# Changes to an antibody Fv modelled against IscR

The target was IscR, the iron-sulfur cluster assembly transcription regulator from Bacillota.

Target sequence: MKLSTKGRYGLMAMHRLSINYGKGPISISEIAKEENLSEAYLEQLFTLLKKSDLVKSSRGAKGGYQLKKAPNEIKIGEILNSLEGNISISCKNLNSSDCRGYNACEGSSCATKNILDTLQEKLDGVLDSLTLADME

Starting Fv, numbered sequentially along each chain: VH: QVQLQESGPGLVKPSQTLSLTCTVSGYSITSSGKWNWIRQHPGKGLEWIGYIRSDGSTNYNPSLKSRVTISRDTSKNQFSLKLSSVTAADTAVYYCARMDGSSDYWGQGTLVTVSS VL: DVVMTQSPLSLPVTLGQPASISCRSSQSLLDDDGDALLEWFQQRPGQSPRLLIYGASYRASGVPDRFSGSGSGTDFTLKISRVEAEDVGVYYCYQDLEVPYTFGQGTKLEIK

Co-folded model of the target and the binder:
Amino acid sequence: MKLSTKGRYGLMAMHRLSINYGKGPISISEIAKEENLSEAYLEQLFTLLKKSDLVKSSRGAKGGYQLKKAPNEIKIGEILNSLEGNISISCKNLNSSDCRGYNACEGSSCATKNILDTLQEKLDGVLDSLTLADME
Amino acid sequence: QVQLQESGPGLVKPSQTLSLTCTVSGYSITSSGKWNWIRQHPGKGLEWIGYIRSDGSTNYNPSLKSRVTISRDTSKNQFSLKLSSVTAADTAVYYCARMDGSSDYWGQGTLVTVSS
Amino acid sequence: DVVMTQSPLSLPVTLGQPASISCRSSQSLLDDDGDALLEWFQQRPGQSPRLLIYGASYRASGVPDRFSGSGSGTDFTLKISRVEAEDVGVYYCYQDLEVPYTFGQGTKLEIK
Repeated sequence: MKLSTKGRYGLMAMHRLSINYGKGPISISEIAKEENLSEAYLEQLFTLLKKSDLVKSSRGAKGGYQLKKAPNEIKIGEILNSLEGNISISCKNLNSSDCRGYNACEGSSCATKNILDTLQEKLDGVLDSLTLADME
Repeated sequence: QVQLQESGPGLVKPSQTLSLTCTVSGYSITSSGKWNWIRQHPGKGLEWIGYIRSDGSTNYNPSLKSRVTISRDTSKNQFSLKLSSVTAADTAVYYCARMDGSSDYWGQGTLVTVSS
Repeated sequence: DVVMTQSPLSLPVTLGQPASISCRSSQSLLDDDGDALLEWFQQRPGQSPRLLIYGASYRASGVPDRFSGSGSGTDFTLKISRVEAEDVGVYYCYQDLEVPYTFGQGTKLEIK
């Protein structure tokens, strides 16, 4: 399992906003400069983060982006879900054609399903327990 | 893993209230996002009904607003649709959905038929 | 209400050939930041819709790169560079700029 650049760069951008929380918005240009990232790529990431209610935008000379909630209220799992979608080791909660027959297992395939489902539950729990404030 | 699943009766009589519940796993409905109800009439396209936002505020399609209530039970991580005074025109497949990220999440859809 | 008009409504395509679907909105879908609040959804037979494109041009997670979106303002296009059998279904454009959020009529893609 591997995070894409969306997830990794999104966390970097969100951390920059966390540092600035309470100090007003920060522009995409400034985030790109500070984190050595493409402005065009950040625009794509912020489109998603804004739609997911994780950031808000402001206009004007002091415009830019800021967190919509305090850093300790923003879970790492929320950020990664907005940018990556489901982070899956197992199919137990998935309703896709790629997961047909997953739950109808027998023998060794059931033992394998059970351990993968357990790993998935632990991963989901960790993602739900970490917040943006934990990046300090 | 985020998953949504609709539940509720598949048959409702005219003039009664259609009531559906969406159970959400892998994500708290109070964390962020808009939690939508969308329906699809037989042989037709999709119609947005409304949402409940993570902060509890709601927004409804004006064409349905007088008959629609969307609410939530945060202890069960569920949100619900009530559509009053139904007619045959309300026969549709009903979906709950979250559509705010790089991935969307939809329930499997539940057919609700309004018939005597 | 923002009216979303798709064309064509029926699109028979030969496997391996490109396909193109148009969507027009009755008003601009640009928000104050210049982001287009235009999405494309695919609904395969018997399945729920799934997101293909957001922000008019960005591919959703897990969507193959043969899907691309373009356009701005009121005119938008979904393209499939090489149609595969799994692409059969109905395609909807959708706006979430103005309440009520609205879908196009759908374009049914079929293999001929």

All structures and binding effects described here were predicted by computation, not measured.

## Design 1

VH S32R, VH Y105H, VL Y58I and VL S61R were applied to the starting Fv, the first template. The design was predicted to bind far worse.

In the template, VH S32 hydrogen-bonded to target S52 and E78, VH Y105 to target N81 and N86, and VL S61 to the target E84 backbone. VL Y58 lay against target Q44. The variant could not be placed reliably on the target, so its contacts were unknown and no single change could be blamed.

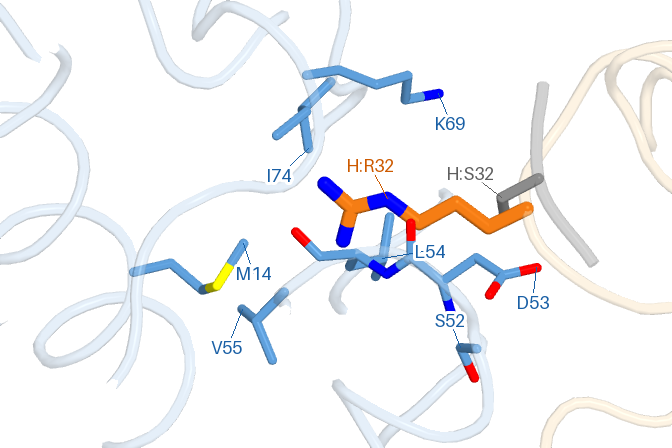
VH S32R laid onto the template's pose near target S52, D53 and K69, with the old side chain gray, the new one orange and target residues blue. The close-ups each come from a single predicted structure, whose polar contacts are dashed; the text follows the consensus of the predictions, so the two can differ.

## Design 2

VH S103D with VL Y54F also came out far behind in the prediction.

VH S103, in CDR-H3, had only grazed target E84 and G85, while framework residue VL Y54 rested on helical target T47 and L48. No dependable binding arrangement emerged. An aspartate near target E84 might have been repelled, but the missing tyrosine hydroxyl could also have mattered.

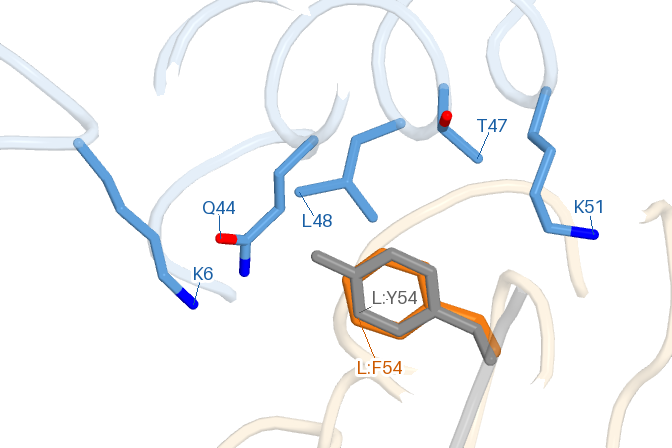
VL Y54F beside target T47, L48 and K51.

## Design 3

On its own, VH Y105Q was predicted to bind far worse.

This CDR-H3 tyrosine had packed against target N81 and N86, hydrogen-bonding to the former and to the latter's backbone. With glutamine, the Fv's placement became uncertain. Glutamine can form hydrogen bonds too, so the rigid ring probably supplied something that a flexible amide could not.

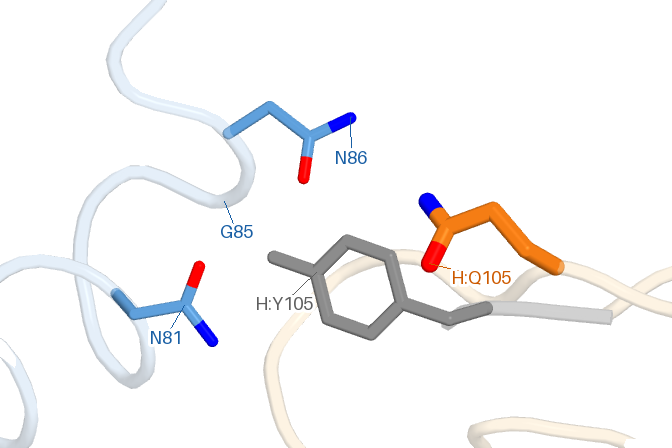
VH Y105Q beside target N81, G85 and N86.

## Design 4

The single change VL Y54T came out far ahead in the prediction and became the template.

The tyrosine had lain on target T47 and L48, whereas threonine only brushed target L48 and K51. Backbone hydrogen bonds from VH S31 to target K69 and from VH D100 to target S52 also disappeared. These losses did not explain the gain; possibly the smaller residue relieved crowding against the target helix.

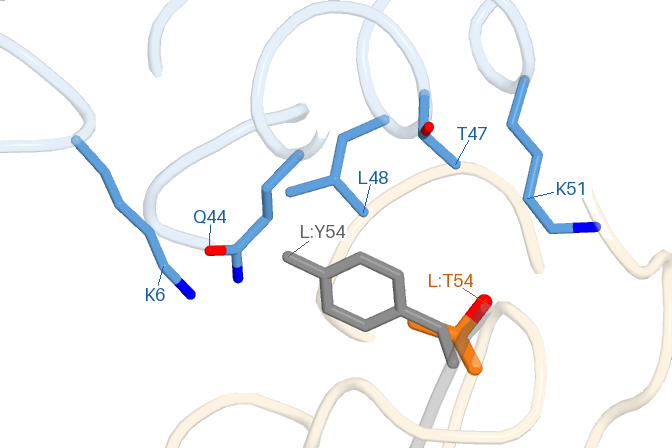
VL Y54T beside target T47, L48 and K51.

## Design 5

With VH S54D, VH M99R, VH D100A and VL S61A, the Fv was predicted to bind better, and all four changes entered the template.

The local contacts looked unpromising. VH D54, in CDR-H2, sat near the like-charged target D53, as did VH R99 near target K51. VH A100, like the aspartate before it, made only slight contact, and VL A61 gave up the hydrogen bond to the target E84 backbone. Elsewhere, VH S103 gained a hydrogen bond to target N81 and VL D33 a salt bridge to target R59. The benefit may have been indirect and could not be assigned to one change.

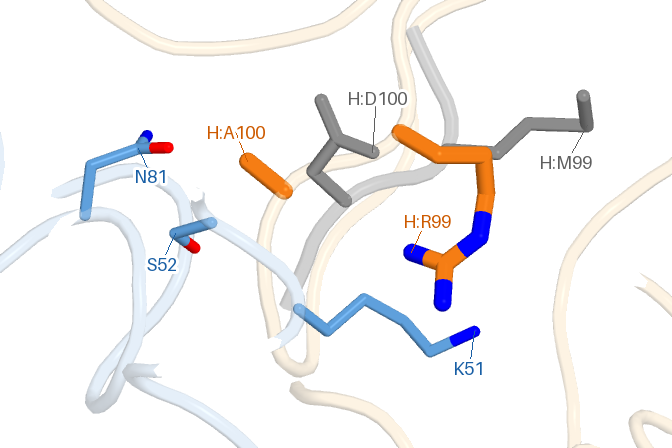
VH D100A and VH M99R near target K51, S52 and N81.

## Design 6

VH Y27W, VH S31F, VL D33Q and VL D96P together fell far behind the template in the prediction.

The larger CDR-H1 residues added packing, VH W27 on target E78 and N81, and VH F31 on target K75, E78 and D128. However, VL Q33 merely leaned on target R59, losing the aspartate's salt bridges to target K50 and R59 and its hydrogen bond to target S57. VL P96 lost the salt bridge to target K51. Removing acids from this basic patch plausibly outweighed the added packing.

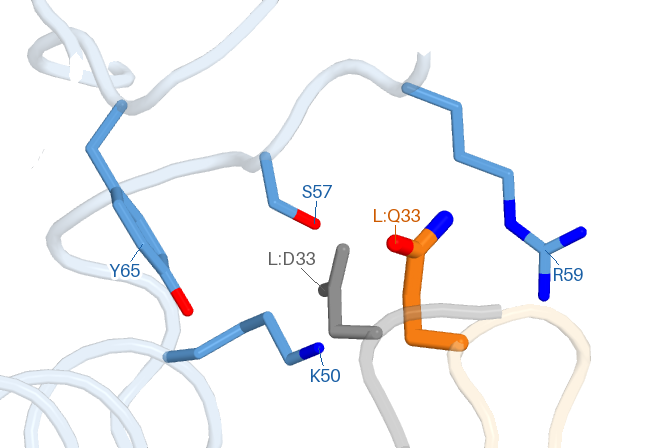
VL D33Q among target K50, S57 and R59.

## Design 7

VL Y58I, now tested alone, was predicted to bind better and was carried forward.

This CDR-L2 tyrosine had covered target Q44 and T47. Isoleucine kept both and also reached target L48, suggesting that a branched aliphatic side chain suited this helix face and its leucine. Farther away, VH Q1 gained contacts with target N86, S88 and S90, while VH R98 and S103 lost hydrogen bonds to target N81.

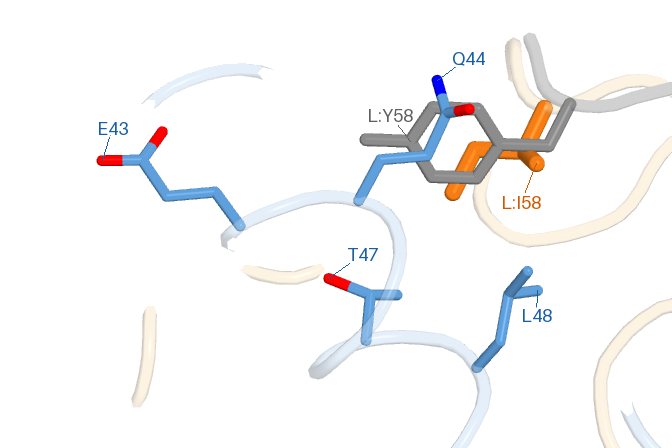
VL Y58I against target Q44, T47 and L48.

## Design 8

Pairing VH Y27W with VL D31N put the design ahead in the prediction, and it became the template.

Tryptophan packed on target E78 and N81, as tyrosine had, while VL N31 abandoned a salt bridge to target K50. VH S32 lost its hydrogen bonds to target E78, but VH S103 gained one to the target S82 backbone and VH Y105 one to the target N86 backbone. Better seating of CDR-H3 might explain the result, though neither change was isolated.

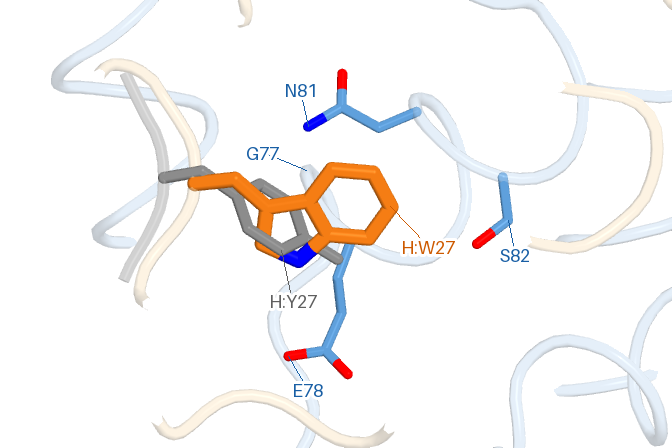
VH Y27W beside target E78 and N81.

## Design 9

VH R99Y combined with VL T54L was predicted to bind worse.

Tyrosine removed the positive charge beside target K51, but also most of the arginine's packing on that lysine. VL L54 pressed on target L48, which threonine had only skimmed, and VL I58 lost its own contact there. The two aliphatic residues may have competed for space.

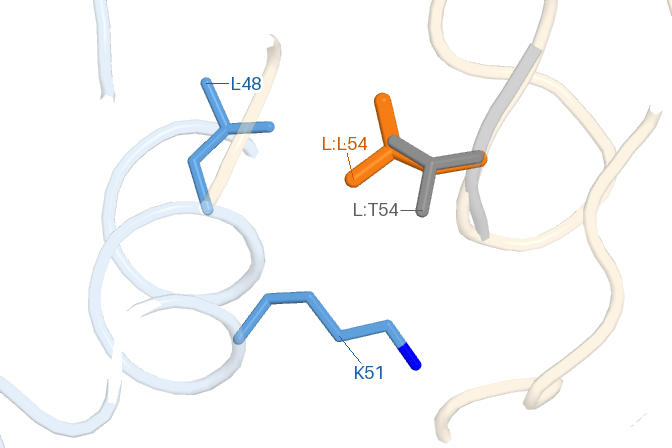
VL T54L beside target L48 and K51.

## Design 10

A design carrying VH S31P, VH R53K, VH S102I and VH Y105H came out behind in the prediction.

VH P31 replaced a hydrogen bond to target E78 with packing. VH K53 lost the salt bridge to target D53 yet stayed near the like-charged target K68. VH I102 packed on target L48, L83 and E84, but lacked the hydroxyl that had bonded to the target S82 and L83 backbone. VH H105 bonded to target N86 and no longer to N81. Overall, trading polar contacts for packing appeared unfavorable.

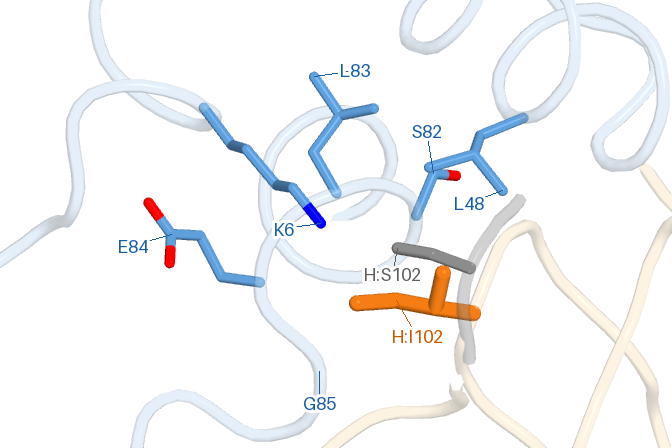
VH S102I among target L48, S82, L83 and E84.

## Design 11

The prediction placed VH S31T, VH R99N, VH A100L and VL D96N behind the template.

VH T31 touched target E78 without serine's hydrogen bond, and VH L100 packed on target S52 instead of S82. VH N99 turned a like-charge pairing with target K51 into a hydrogen bond, but VL N96 lost its salt bridge to that lysine. The bridge between VH D54 and target K69 also went. The new neutral contacts probably did not compensate for the lost charge pairs.

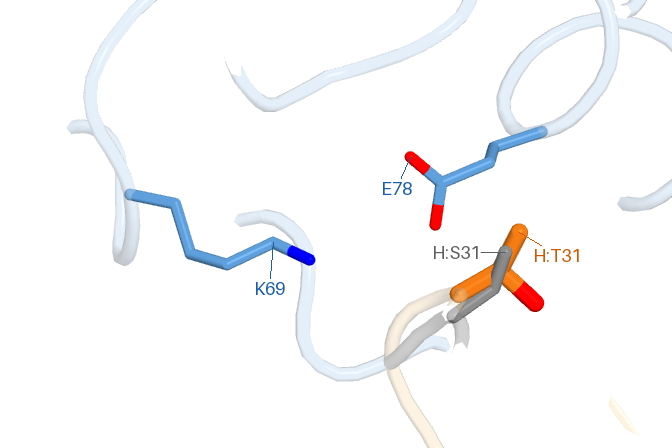
VH S31T near target K69 and E78.

## Design 12

With VH A100F, VH S103T, VH Y105F and VL D33H, the Fv was predicted to bind far worse.

VH F100 spread across target S52, E78, N81 and S82. VH T103 and F105 packed on target G85 and N86 respectively, without their predecessors' hydrogen bonds to the target backbone between N81 and N86. VL H33 lost the salt bridge to target K50 and the hydrogen bond to target S57. Again, added nonpolar contact seemed a poor replacement for polar bonds.

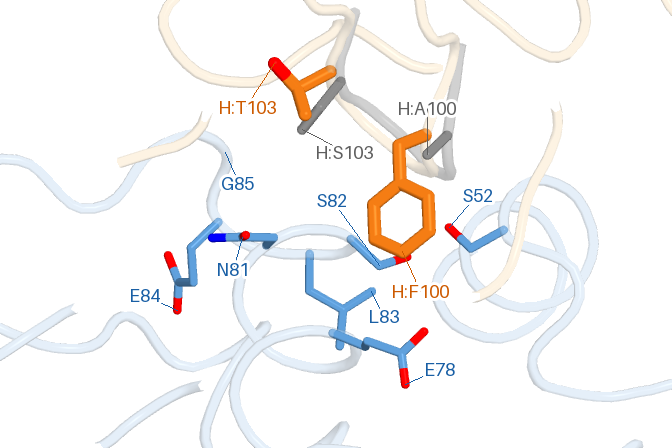
VH S103T and VH A100F along target S52, N81, S82 and G85.

## Design 13

VH G33A, VH R98N, VH S103D and VL D32N finished far behind in the prediction.

VH A33 and N98 lost faint contacts around target S52, while VL N32 preserved a backbone hydrogen bond to target R59. The clearest difference was at VH D103, which bonded to the target N86 backbone in place of serine's network with target N81, S82 and G85. Aspartate cannot normally donate a side-chain hydrogen bond to backbone carbonyls, making it a plausible, though unisolated, cause.

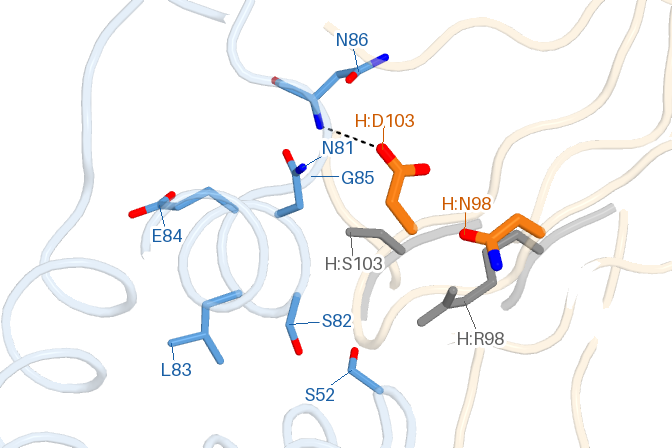
VH S103D and VH R98N near target S52, N81, S82 and N86.

## Design 14

VH G101M alone was predicted to bind far worse.

Methionine kept glycine's backbone hydrogen bond to target S52 and added packing on target L48 and K51. Yet nearby VH S103 lost its bonds to the backbone of target N81 and S82. Glycine's small size or backbone freedom probably let CDR-H3 adopt the shape those bonds required.

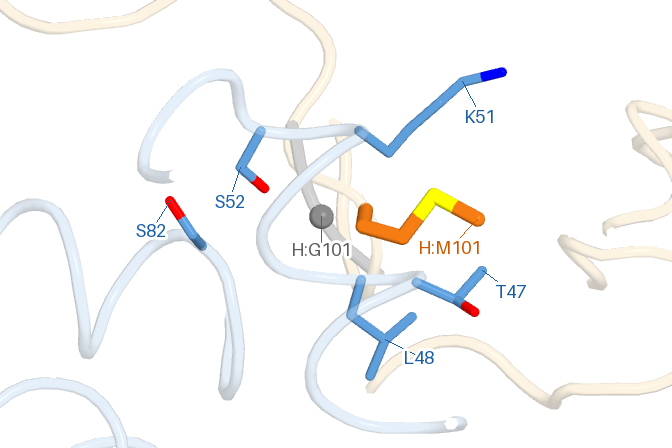
VH G101M against target L48, K51 and S52.

## Design 15

Enlarging the ring with VH Y105W left the design behind in the prediction.

Tryptophan packed on target N81 and hydrogen-bonded to target N86, but did not reproduce tyrosine's bonds to their backbone. VH V2 also lost its backbone bond to target N86. Considered alongside glutamine, histidine and phenylalanine, this suggested that the site favored tyrosine's particular combination of ring and hydroxyl.

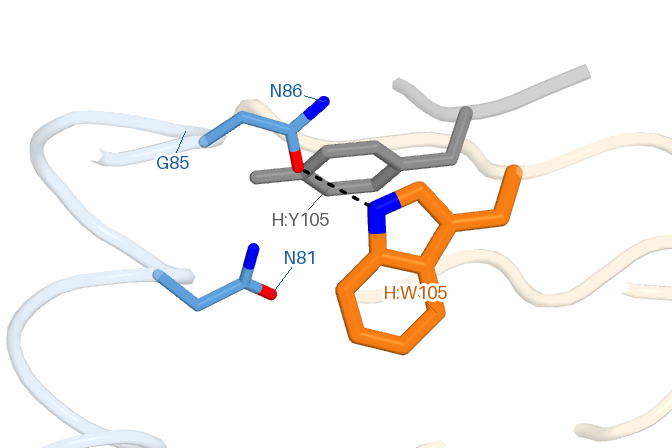
VH Y105W beside target N81, G85 and N86.

## Design 16

VL T54L, this time without a partner change, was predicted to bind worse.

Leucine again packed on target L48, while VH S103 and Y105 lost hydrogen bonds to the backbone of target S82 and N86 respectively. Threonine had now outperformed both tyrosine and leucine, consistent with bulk here disturbing the fit.

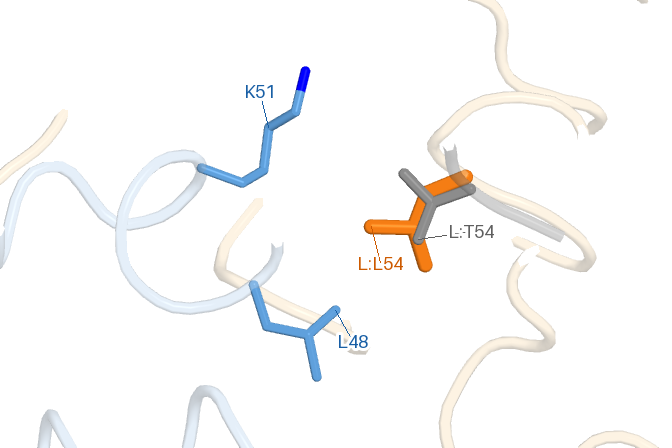
VL T54L next to target L48 and K51.

## The best design and what IscR favored

Design 8 was the best overall, with a confidently modelled interface and far better predicted binding than the start. It carried VH Y27W, S54D, M99R and D100A, and VL D31N, Y54T, Y58I and S61A.

Final sequence: VH: QVQLQESGPGLVKPSQTLSLTCTVSGWSITSSGKWNWIRQHPGKGLEWIGYIRDDGSTNYNPSLKSRVTISRDTSKNQFSLKLSSVTAADTAVYYCARRAGSSDYWGQGTLVTVSS VL: DVVMTQSPLSLPVTLGQPASISCRSSQSLLNDDGDALLEWFQQRPGQSPRLLITGASIRAAGVPDRFSGSGSGTDFTLKISRVEAEDVGVYYCYQDLEVPYTFGQGTKLEIK

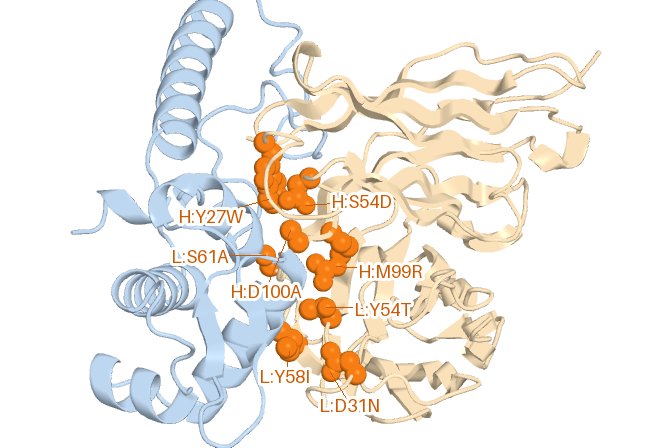
The whole final complex, with the target pale blue, the Fv pale orange and side chains that differ from the start as orange spheres.

The predictions favored a compact CDR-H3 bonded to the target backbone from N81 to N86, with glycine at VH 101, serines at VH 102 and 103, and tyrosine at VH 105. The glycine and tyrosine were supported by single changes, the serines only by combinations. Nearby, VH W27 covered target E78 and N81, and VH Q1, never varied, contacted the target loop from N86 to L94.

Charged target residues appeared to want complementary partners: VL D33 and D35 for target K50, VL E39 and D96 for target K51, VH D54 for target K69 and VH R53 for target D53. VL D31 was dispensable, at least alongside VH W27.

Against the target helix bearing Q44, T47 and L48, the predictions favored isoleucine at VL 58 and a small threonine at VL 54. They argued against bulk at VL 54 or VH 101, neutralizing VL D33 or D96, and adding packing at the expense of CDR-H3's hydrogen bonds.